# A three-helix minibinder against riboflavin kinase

Target, a riboflavin kinase from Actinomycetota: MTTEYFVVRGQVEKGDQRGRELGFPTANIALRDQDGQVGDGVWAGWAERADGTRIAAAVSVGRRPTYYGADGYRLVEAHLLDFSGDLYGEVLTVWLGHHLREQEAYPSSEALIVALNKDIADARKWAAENPADGLPDAGAAEAGVVRRVPRD

Starting binder, 69 residues: DTFIFAFILYHLANGNFKNPRFIRLAKRYKAPIYEFLDEAEKSDEFSEDVKEFLRDMRDKLNEVVKELE

The predicted pose of the binder on its target:
């Protein structure tokens, strides 16, 4: 249970090819690890496009290995619900509002697909209960730096 | 096929049951979907909340299939 949002803004990197091929494209934002404030896992949240449009999202937060070892950077992978389009290169603002589950390894594509569809259903329910109109101002944000923002 | 499985499960979980492509594929591939759901219920790899989600998906698949009868 949280009384705050975690907010990050950044330029969207290319999403995972496997996710796109399975029908779960993501908009990816690299995190600067130094903030350490947001937990890894899958979150329900909202994404705001550069034009101000707000879309409910299922968001995965986790590490990606670096070229030279275990000092990877953390990555936000946002799947925008009911959205089709290319966000590559666009600046996106993401609010993380509710932690849904920990990251897990899946023994099969079917297990992964089940998990992703449940994440989407859970994020949709959360977003219906927490409308975008109630989102706090994201404020000034350095790219990839997570900020904690109180709920209104 | 993995893509077809993903498509069907997405529409069961989140979808509009009036999509003709979804209805056609769900009815055509219902047997392997039901088989997966049966095995998942027995499996230790899914938590109880995931199994509950899958039971809801099974109920929805039953509704889609029932429309032919």
């Amino acid at each position: 249970m949280t009384t705050e949002y975690f907010v990050v803004r950044g330029q969207v990197e290319k999403g995972d090819q496997r996710g796109r091929e399975l029908g779960f494209p993501t908009a990816n934002i690299a995190l600067r690890d130094q903030d350490g404030q947001v937990g890894d896992g899958v979150w329900a949240g909202w994404a705001e496009r550069a034009d101000g449009t707000r879309i409910a999202a299922a968001v995965s937060v986790g590490r990606r290995p670096t070229y030279y070892g275990a000092d990877g950077y953390r990555l936000v992978e946002a799947h925008l619900l009911d959205f089709s389009g290319d966000l590559y290169g666009e600046v996106l603002t993401v609010w993380l509002g509710h932690h849904l589950r920990e990251q897990e390894a899946y023994p099969s594509s079917e297990a992964l697909i089940v998990a992703l569809n449940k994440d989407i259903a859970d994020a949709r329910k959360w977003a219906a209960e927490n409308p975008a109109d109630g989102l706090p101002d994201a404020g000034a944000a350095e790219a990839g730096v997570v900020r904690r923002v109180p709920r209104d | 096929d993995t893509f077809i499985f993903a498509f069907i499960l997405y529409h069961l979980a989140n979808g509009n049951f009036k999509n003709p492509r979804f209805i056609r594929l769900a009815k055509r591939y219902k047997a392997p979907i039901y088989e997966f759901l049966d095995e998942a219920e027995k499996s230790d790899e899914f938590s109880e909340d995931v199994k509950e989600f899958l039971r809801d998906m099974r109920d929805k698949l039953n509704e889609v299939v029932k429309e032919l009868e």

The site centred on the target helix running from Ser109 to Arg124, where hydrophobic Ala111, Ile113 and Val114 lay among charged and polar residues such as Glu110, Asn117 and Lys118. Target Leu22, Phe24, Asp82 and Pro107 were nearby. All three binder helices and a loop made contact.

Nothing here was measured: every structure and outcome is a computed prediction. Each design was built on, and compared with, the best design so far. Substitutions are always in the binder, and residues numbered above 69 always belong to the target.

## Design 1: Phe3 to Tyr, Phe5 to Ile, Asp49 to Asn

In helix 1, Phe3 grazed target Glu21 and Phe5 lay against Glu110 and Ile113. Asp49, in helix 3, formed a salt bridge with Lys118. These substitutions probably left the binder holding the target far less tightly.

Tyr3 stayed peripheral, Ile5 made no lasting contact, and neutral Asn49 only brushed Lys118. The lost packing and charge pairing may have outweighed new hydrogen bonds from binder Thr2 and the Tyr10 backbone.

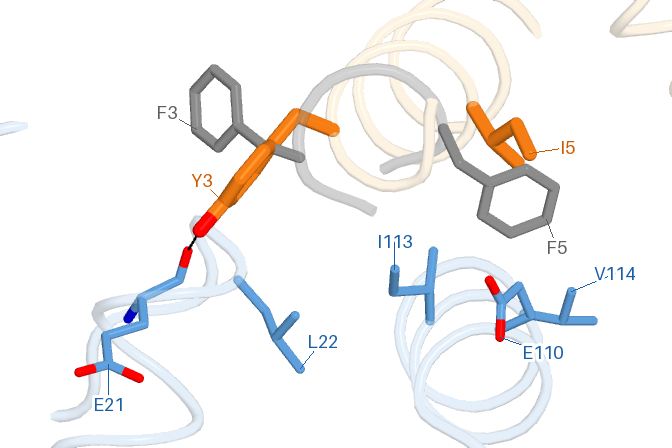
Phe5 to Ile and Phe3 to Tyr near target Glu21, Leu22, Glu110 and Ile113, with old side chains gray, new ones orange and target residues blue. In every panel, a dashed line is a polar contact in that particular model; some don't hold up in repeat predictions, and the text doesn't count them.

## Design 2: Phe5 to Leu, Leu54 to Lys

Phe5 covered Glu110 and Ile113, while Leu54 in helix 3 rested on Val114. With this pair, predicted affinity fell sharply.

No reliable complex emerged. Placing a charged lysine against hydrophobic Val114 was a plausible cause, though the loss of the Phe5 ring could also have contributed.

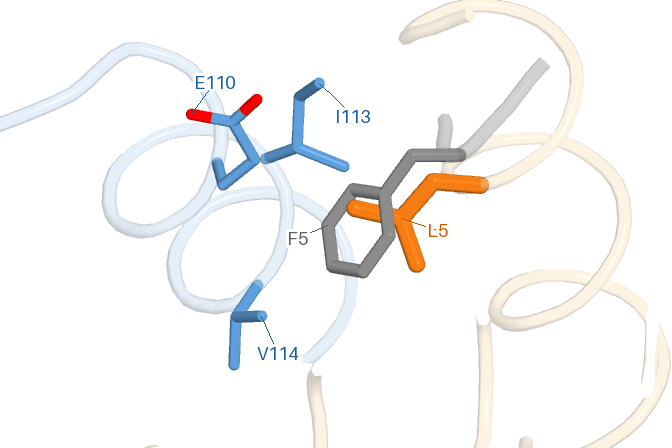
Phe5 to Leu beside target Glu110, Ile113 and Val114.

## Design 3: Thr2 to Glu, Phe3 to Arg

At the start of helix 1, Thr2 lightly touched target Leu22, Ser109, Glu110 and Ile113, and Phe3 grazed target Glu21. Swapping in Glu and Arg gave a stronger predicted binder, which became the best design so far.

Glu2 packed against target Leu22 and Ser109 and hydrogen-bonded to the serine, while Arg3 remained marginal. Glutamate's longer reach and carboxylate seemed to suit this edge, although the substitutions were not tested apart.

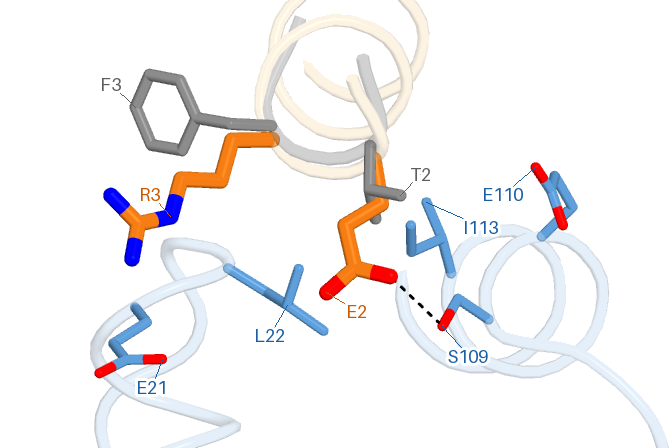
Thr2 to Glu and Phe3 to Arg near target Glu21, Leu22, Ser109 and Ile113.

## Design 4: Phe5 to Tyr, Val50 to Thr

Phe5 now lay across Glu110, Ile113 and Val114, and Val50 in helix 3 leaned on Lys118. The modelled outcome was a greatly destabilized complex.

Tyr5 only skimmed Glu110, and binder Leu9 came away from Val114 and Asn117, suggesting that helix 1 had loosened. Thr50 still met Lys118, but its hydroxyl may have been a poor match for the lysine's hydrocarbon stem.

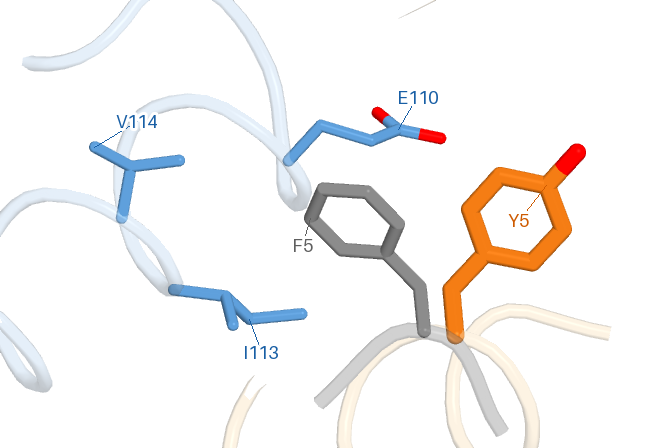
Phe5 to Tyr beside target Glu110, Ile113 and Val114.

## Design 5: Glu2 to Ala, Tyr10 to Trp, Phe36 to Tyr

Glu2 hydrogen-bonded to Ser109, Tyr10 in helix 1 bonded to Asp82 and lay against Ile120, and Phe36 in helix 2 covered Glu110 and Val114. Predicted binding went down.

Tyr36 preserved the old packing, but Ala2 and Trp10 made only glancing contacts. The lost hydrogen bonds were a likely cost, since alanine has no polar group and tryptophan cannot put a donor where tyrosine does.

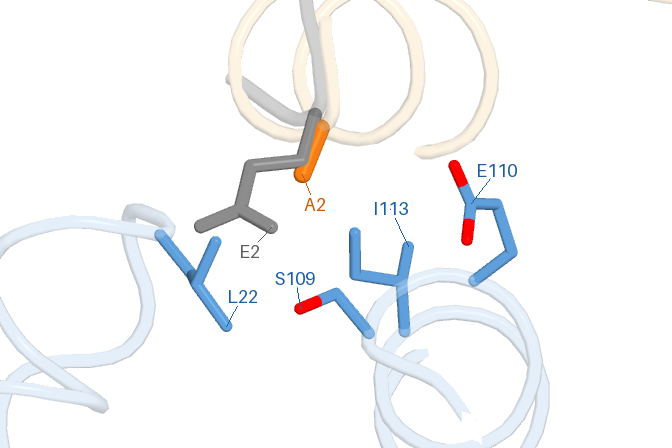
Glu2 to Ala near target Leu22, Ser109, Glu110 and Ile113.

## Design 6: Phe5 to Tyr, Phe46 to Tyr

Phe5 spanned Glu110, Ile113 and Val114, while Phe46, in the loop before helix 3, sat on Ala111. Adding a hydroxyl to each ring probably weakened the binder's hold.

Tyr46 kept Ala111 and reached Val114. Tyr5, however, made only faint contact, and binder Leu9 lost Ile113 and Val114, so the cost may have lain along helix 1.

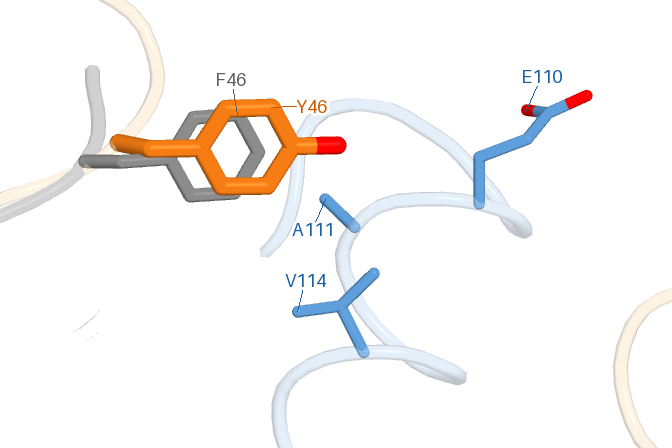
Phe46 to Tyr beside target Glu110, Ala111 and Val114.

## Design 7: Phe36 to Leu, Glu45 to Tyr, Phe46 to Leu

Phe36 covered Glu110 and Val114. In the loop, Glu45 grazed Pro107 and Phe46 rested on Ala111. Through these substitutions, computed affinity dropped.

Tyr45 settled against Pro107 and Ala111, but Leu36 lost Val114 and Leu46 had no stable contact. Leucine was probably too small to replace either ring. Binder Glu2 also came close to the like-charged Glu110.

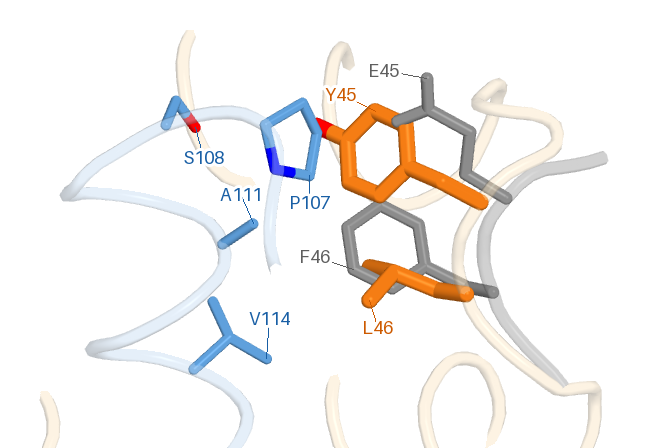
Glu45 to Tyr and Phe46 to Leu near target Pro107, Ala111 and Val114.

## Design 8: Phe5 to Tyr, Asp49 to Asn, Leu54 to Phe

Phe5 and Leu54 both touched Val114, from different helices, and Asp49 by now only brushed Lys118. Swapping in all three produced a much weaker predicted binder.

The binder could not be placed with confidence. A bulky ring at position 54 may have crowded the packing around Val114, but the other substitutions could not be excluded.

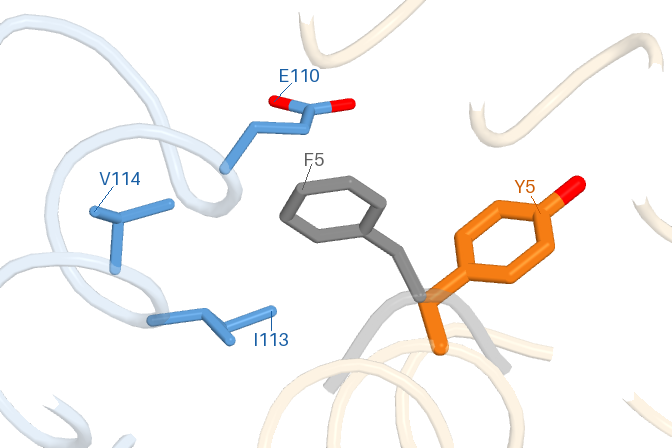
Phe5 to Tyr at target Glu110, Ile113 and Val114.

## Design 9: Ile4 to Val, Phe5 to Tyr, Leu25 to Asp

Ile4 in helix 1 and Leu25 in helix 2 had no lasting target contact, whereas Phe5 lay on Glu110, Ile113 and Val114. The result was a less stable modelled complex.

Val4 and Asp25 stayed clear of the target. Tyr5 retained only Glu110, and binder Leu9 lost Ile113 and Val114. Thinner hydrophobic packing could have been responsible, as could an effect of Asp25 on the binder's own fold.

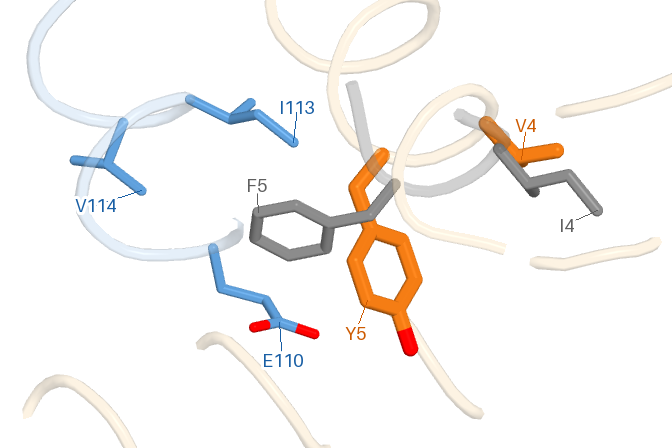
Phe5 to Tyr and Ile4 to Val near target Glu110, Ile113 and Val114.

## Design 10: Tyr10 to Gln, Phe53 to Asp, Leu54 to Phe

Tyr10 engaged Asp82 and Ile120. In helix 3, Phe53 lay over Asn117 and Lys118, and Leu54 met Val114. Computed binding went down steeply.

There was no dependable pose to inspect. Removing aromatic surface at positions 10 and 53 while adding bulk at 54 offered several possible causes, none of them isolated.

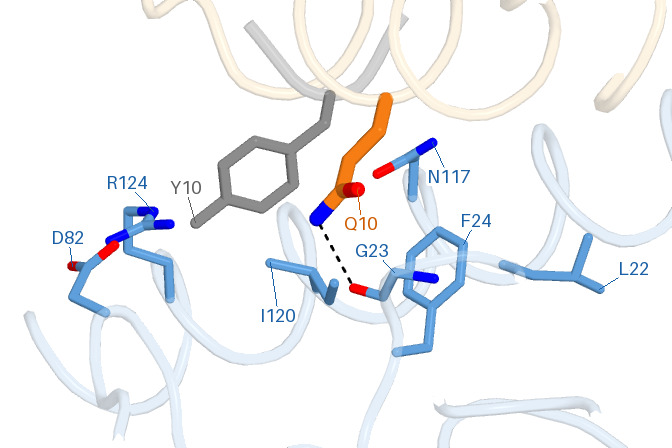
Tyr10 to Gln among target Phe24, Asp82, Asn117, Ile120 and Arg124.

## Design 11: Glu2 to Tyr, Arg3 to His, Phe53 to Glu

Glu2 engaged target Leu22 and Ser109, Arg3 skimmed target Glu21 and Leu22, and Phe53 covered Asn117 and Lys118. This combination probably left the binder attached far less tightly.

Again no trustworthy arrangement was found. An acid at position 53 could in principle pair with Lys118, but both designs carrying one fared badly, hinting that the ring's broad packing mattered more.

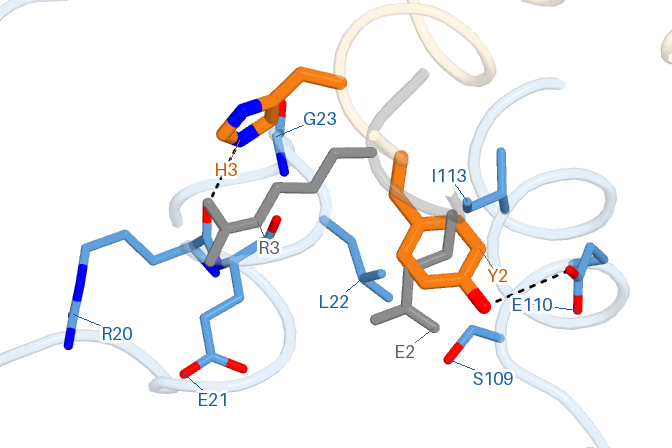
Glu2 to Tyr and Arg3 to His near target Glu21, Leu22, Ser109 and Ile113.

## Design 12: Phe5 to Asn, Phe36 to Tyr, Phe46 to Ala

Between them, these phenylalanines covered Glu110, Ala111, Ile113 and Val114. With their replacement, predicted affinity fell a long way.

Tyr36 kept its packing and added a hydrogen bond to the Glu110 backbone, but Asn5 and Ala46 both lost steady contact. The new bond apparently could not make up for uncovering so much hydrophobic surface.

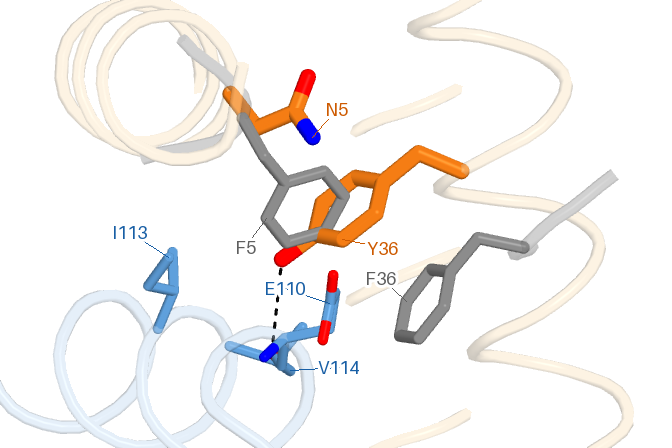
Phe36 to Tyr and Phe5 to Asn beside target Glu110, Ile113 and Val114.

## Design 13: Glu2 to Lys, Tyr10 to Ile

Glu2 and Tyr10 hydrogen-bonded to Ser109 and Asp82 respectively, and also touched target Leu22 and Ile120. Swapping in Lys and Ile was predicted to make a far weaker binder.

Lys2 lay against Ser109 without bonding, and Ile10 met target Phe24 instead of its old partners. Binder Phe5 and Leu9 both lost Val114, as though helix 1 had slipped without its polar anchors.

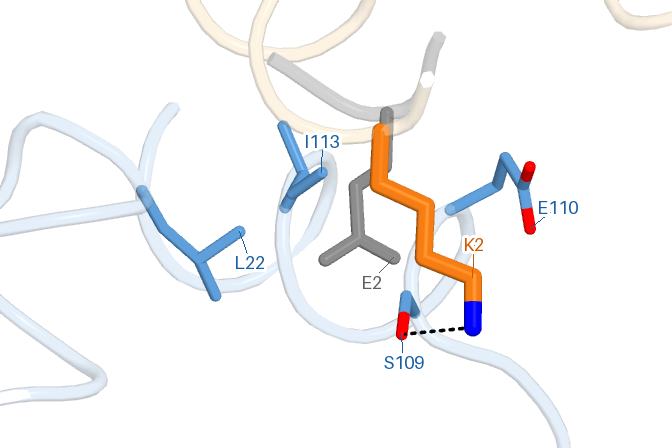
Glu2 to Lys near target Leu22, Ser109, Glu110 and Ile113.

## Design 14: Tyr10 to Phe, Asp49 to Gly, Leu54 to Phe

Tyr10 bonded to Asp82 and touched Ile120, Asp49 grazed Lys118, and Leu54 rested on Val114. The computed outcome was a severe destabilization of the complex.

The binding position was too uncertain to interpret. Phe10 lacked the hydroxyl for Asp82, glycine tends to weaken helices, and Phe54 had already featured in other designs that lost their pose.

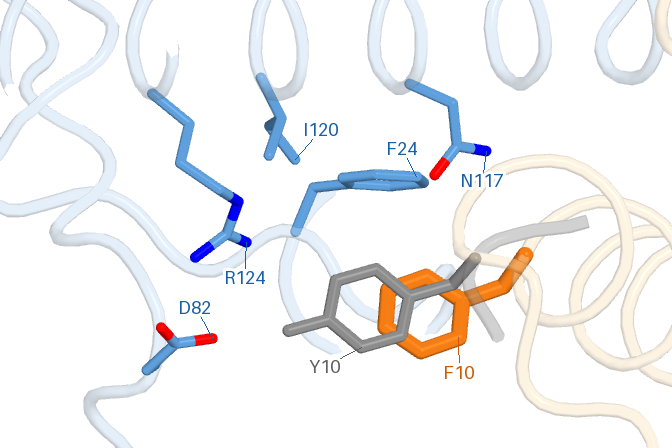
Tyr10 to Phe among target Phe24, Asp82, Asn117 and Ile120.

## Design 15: Arg3 to Lys, Ile8 to Val, Asn14 to Ala

Along helix 1, Arg3 skimmed target Glu21 and Leu22, Ile8 had no regular contact, and Asn14 hydrogen-bonded to Arg124. Predicted binding stayed about where it was, and design 3 remained the best design so far.

Lys3 stayed marginal, Val8 remained off the target, and Ala14 just touched Arg124. The lost hydrogen bond seemed dispensable, perhaps because water competes well for such bonds at an interface's rim.

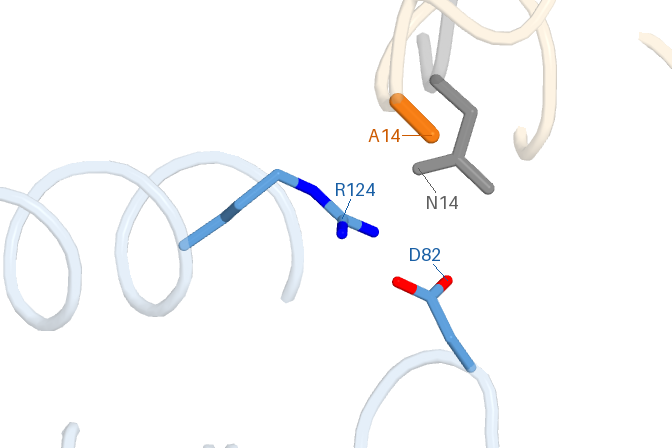
Asn14 to Ala near target Asp82 and Arg124.

## Design 16: Phe5 to Tyr, Lys27 to Arg, Ala40 to Gln

Phe5 lay on Glu110, Ile113 and Val114, while Lys27 and Ala40 in helix 2 made no steady contact. These substitutions probably tightened binding, and all three were carried forward.

Gln40 reached Glu110 and Val114, Arg27 stayed off the target, and Tyr5 only brushed Ile113. Binder Ala6 gained target Phe24, and Glu2 moved from Ser109 toward Ile113 and the like-charged Glu110. Since Tyr5 had accompanied losses before, the longer Gln40 was the likeliest source of the gain, perhaps by covering surface that position 5 had vacated. It was never tested alone.

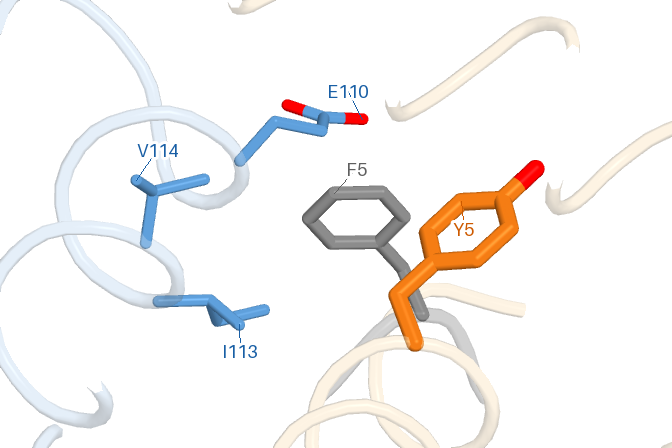
Phe5 to Tyr near target Glu110, Ile113 and Val114.

## Design 17: Ala6 to Ile, Asn14 to Tyr, Leu54 to Tyr

Ala6 fitted against target Phe24 and Ile113, Asn14 bonded to Arg124, and Leu54 met Val114. With all three enlarged, modelled affinity dropped heavily.

No convincing complex formed. Crowding was a reasonable guess, particularly at positions 6 and 54, where smaller side chains already reached the target's hydrophobic surface.

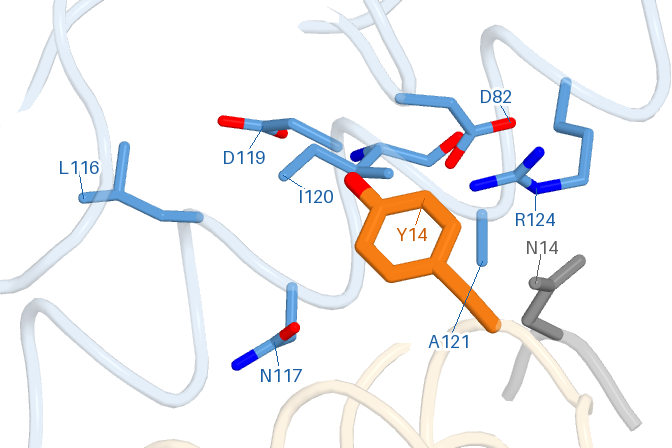
Asn14 to Tyr, laid onto the earlier design's pose, near target Asp82, Ile120, Ala121 and Arg124.

## Design 18: Leu9 to Phe, Glu45 to Asp

Leu9, midway along helix 1, touched Val114 and Asn117, and Glu45 now rested on Pro107. Swapping in Phe and Asp left a much weaker binder in the prediction.

Asp45 kept Pro107, while Phe9 traded Asn117 for Ile113. Binder Ala6 lost target Phe24, and Glu2 left Ile113 for a salt bridge with target Arg18. The larger ring may have displaced helix 1, though the contacts did not fully explain so large a loss.

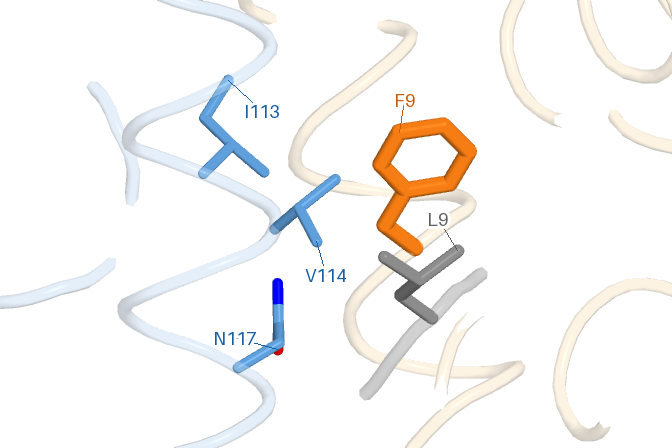
Leu9 to Phe against target Ile113, Val114 and Asn117.

## Design 19: Asn14 to Ala, Glu39 to Lys, Glu45 to His

Asn14 bonded to and packed against Arg124, Glu39 in helix 2 had no stable contact, and Glu45 lay on Pro107. The predicted outcome was a more stable complex, and these substitutions were kept.

Lys39 formed a salt bridge with Glu110, His45 packed against Tyr106 as well as Pro107, and Ala14 still rested on Arg124. Binder Gln40 gained a hydrogen bond to Glu110, and Glu2 no longer crowded that acid. Better charge matching and broader loop packing probably helped, but their shares could not be separated.

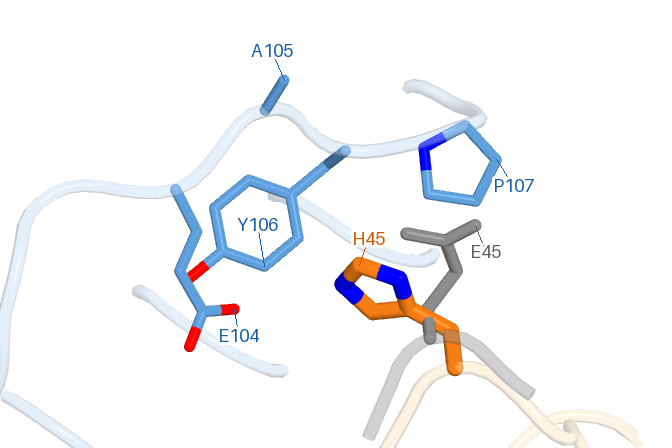
Glu45 to His beside target Glu104, Ala105, Tyr106 and Pro107.

## The resulting binder

Design 19 was the best overall, with a confidently modelled interface and far stronger predicted binding than the start. It carried Thr2 to Glu, Phe3 to Arg, Phe5 to Tyr, Asn14 to Ala, Lys27 to Arg, Glu39 to Lys, Ala40 to Gln and Glu45 to His.

Final sequence: DERIYAFILYHLAAGNFKNPRFIRLARRYKAPIYEFLDKQEKSDHFSEDVKEFLRDMRDKLNEVVKELE

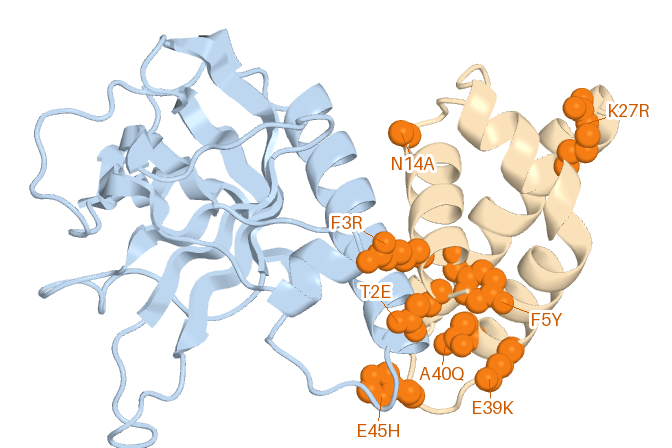
The whole final complex, with the target pale blue, the binder pale orange and side chains that differ from the start shown as orange spheres.

## What this target wants from a binder

The predictions favored a close hydrophobic fit around target Ala111, Ile113 and Val114. The binder supplied it with leucines at 9 and 54, phenylalanines at 36 and 46, and a small Ala6 against target Phe24 and Ile113. Binder Phe53 and Val50 extended the packing over Lys118.

Around that core, the predictions favored specific partners. Binder Tyr10 offered a hydroxyl to Asp82 and a ring to Ile120, while Lys39 and Gln40 complemented acidic Glu110. Binder His45 presented a ring to Tyr106 and Pro107, and Glu2 lay against target Leu22 and Ile113. Positions 3 and 14 tolerated some change, and Tyr5 was acceptable alongside Gln40.

The predictions disfavored designs that enlarged or charged Leu54, enlarged Ala6 or Leu9, replaced Tyr10 or Glu2, put an acid at 53, or removed the rings at 5, 36 or 46. Because substitutions always came in groups, these cautions rested on combinations, with the most consistent evidence for keeping Leu54 and Tyr10.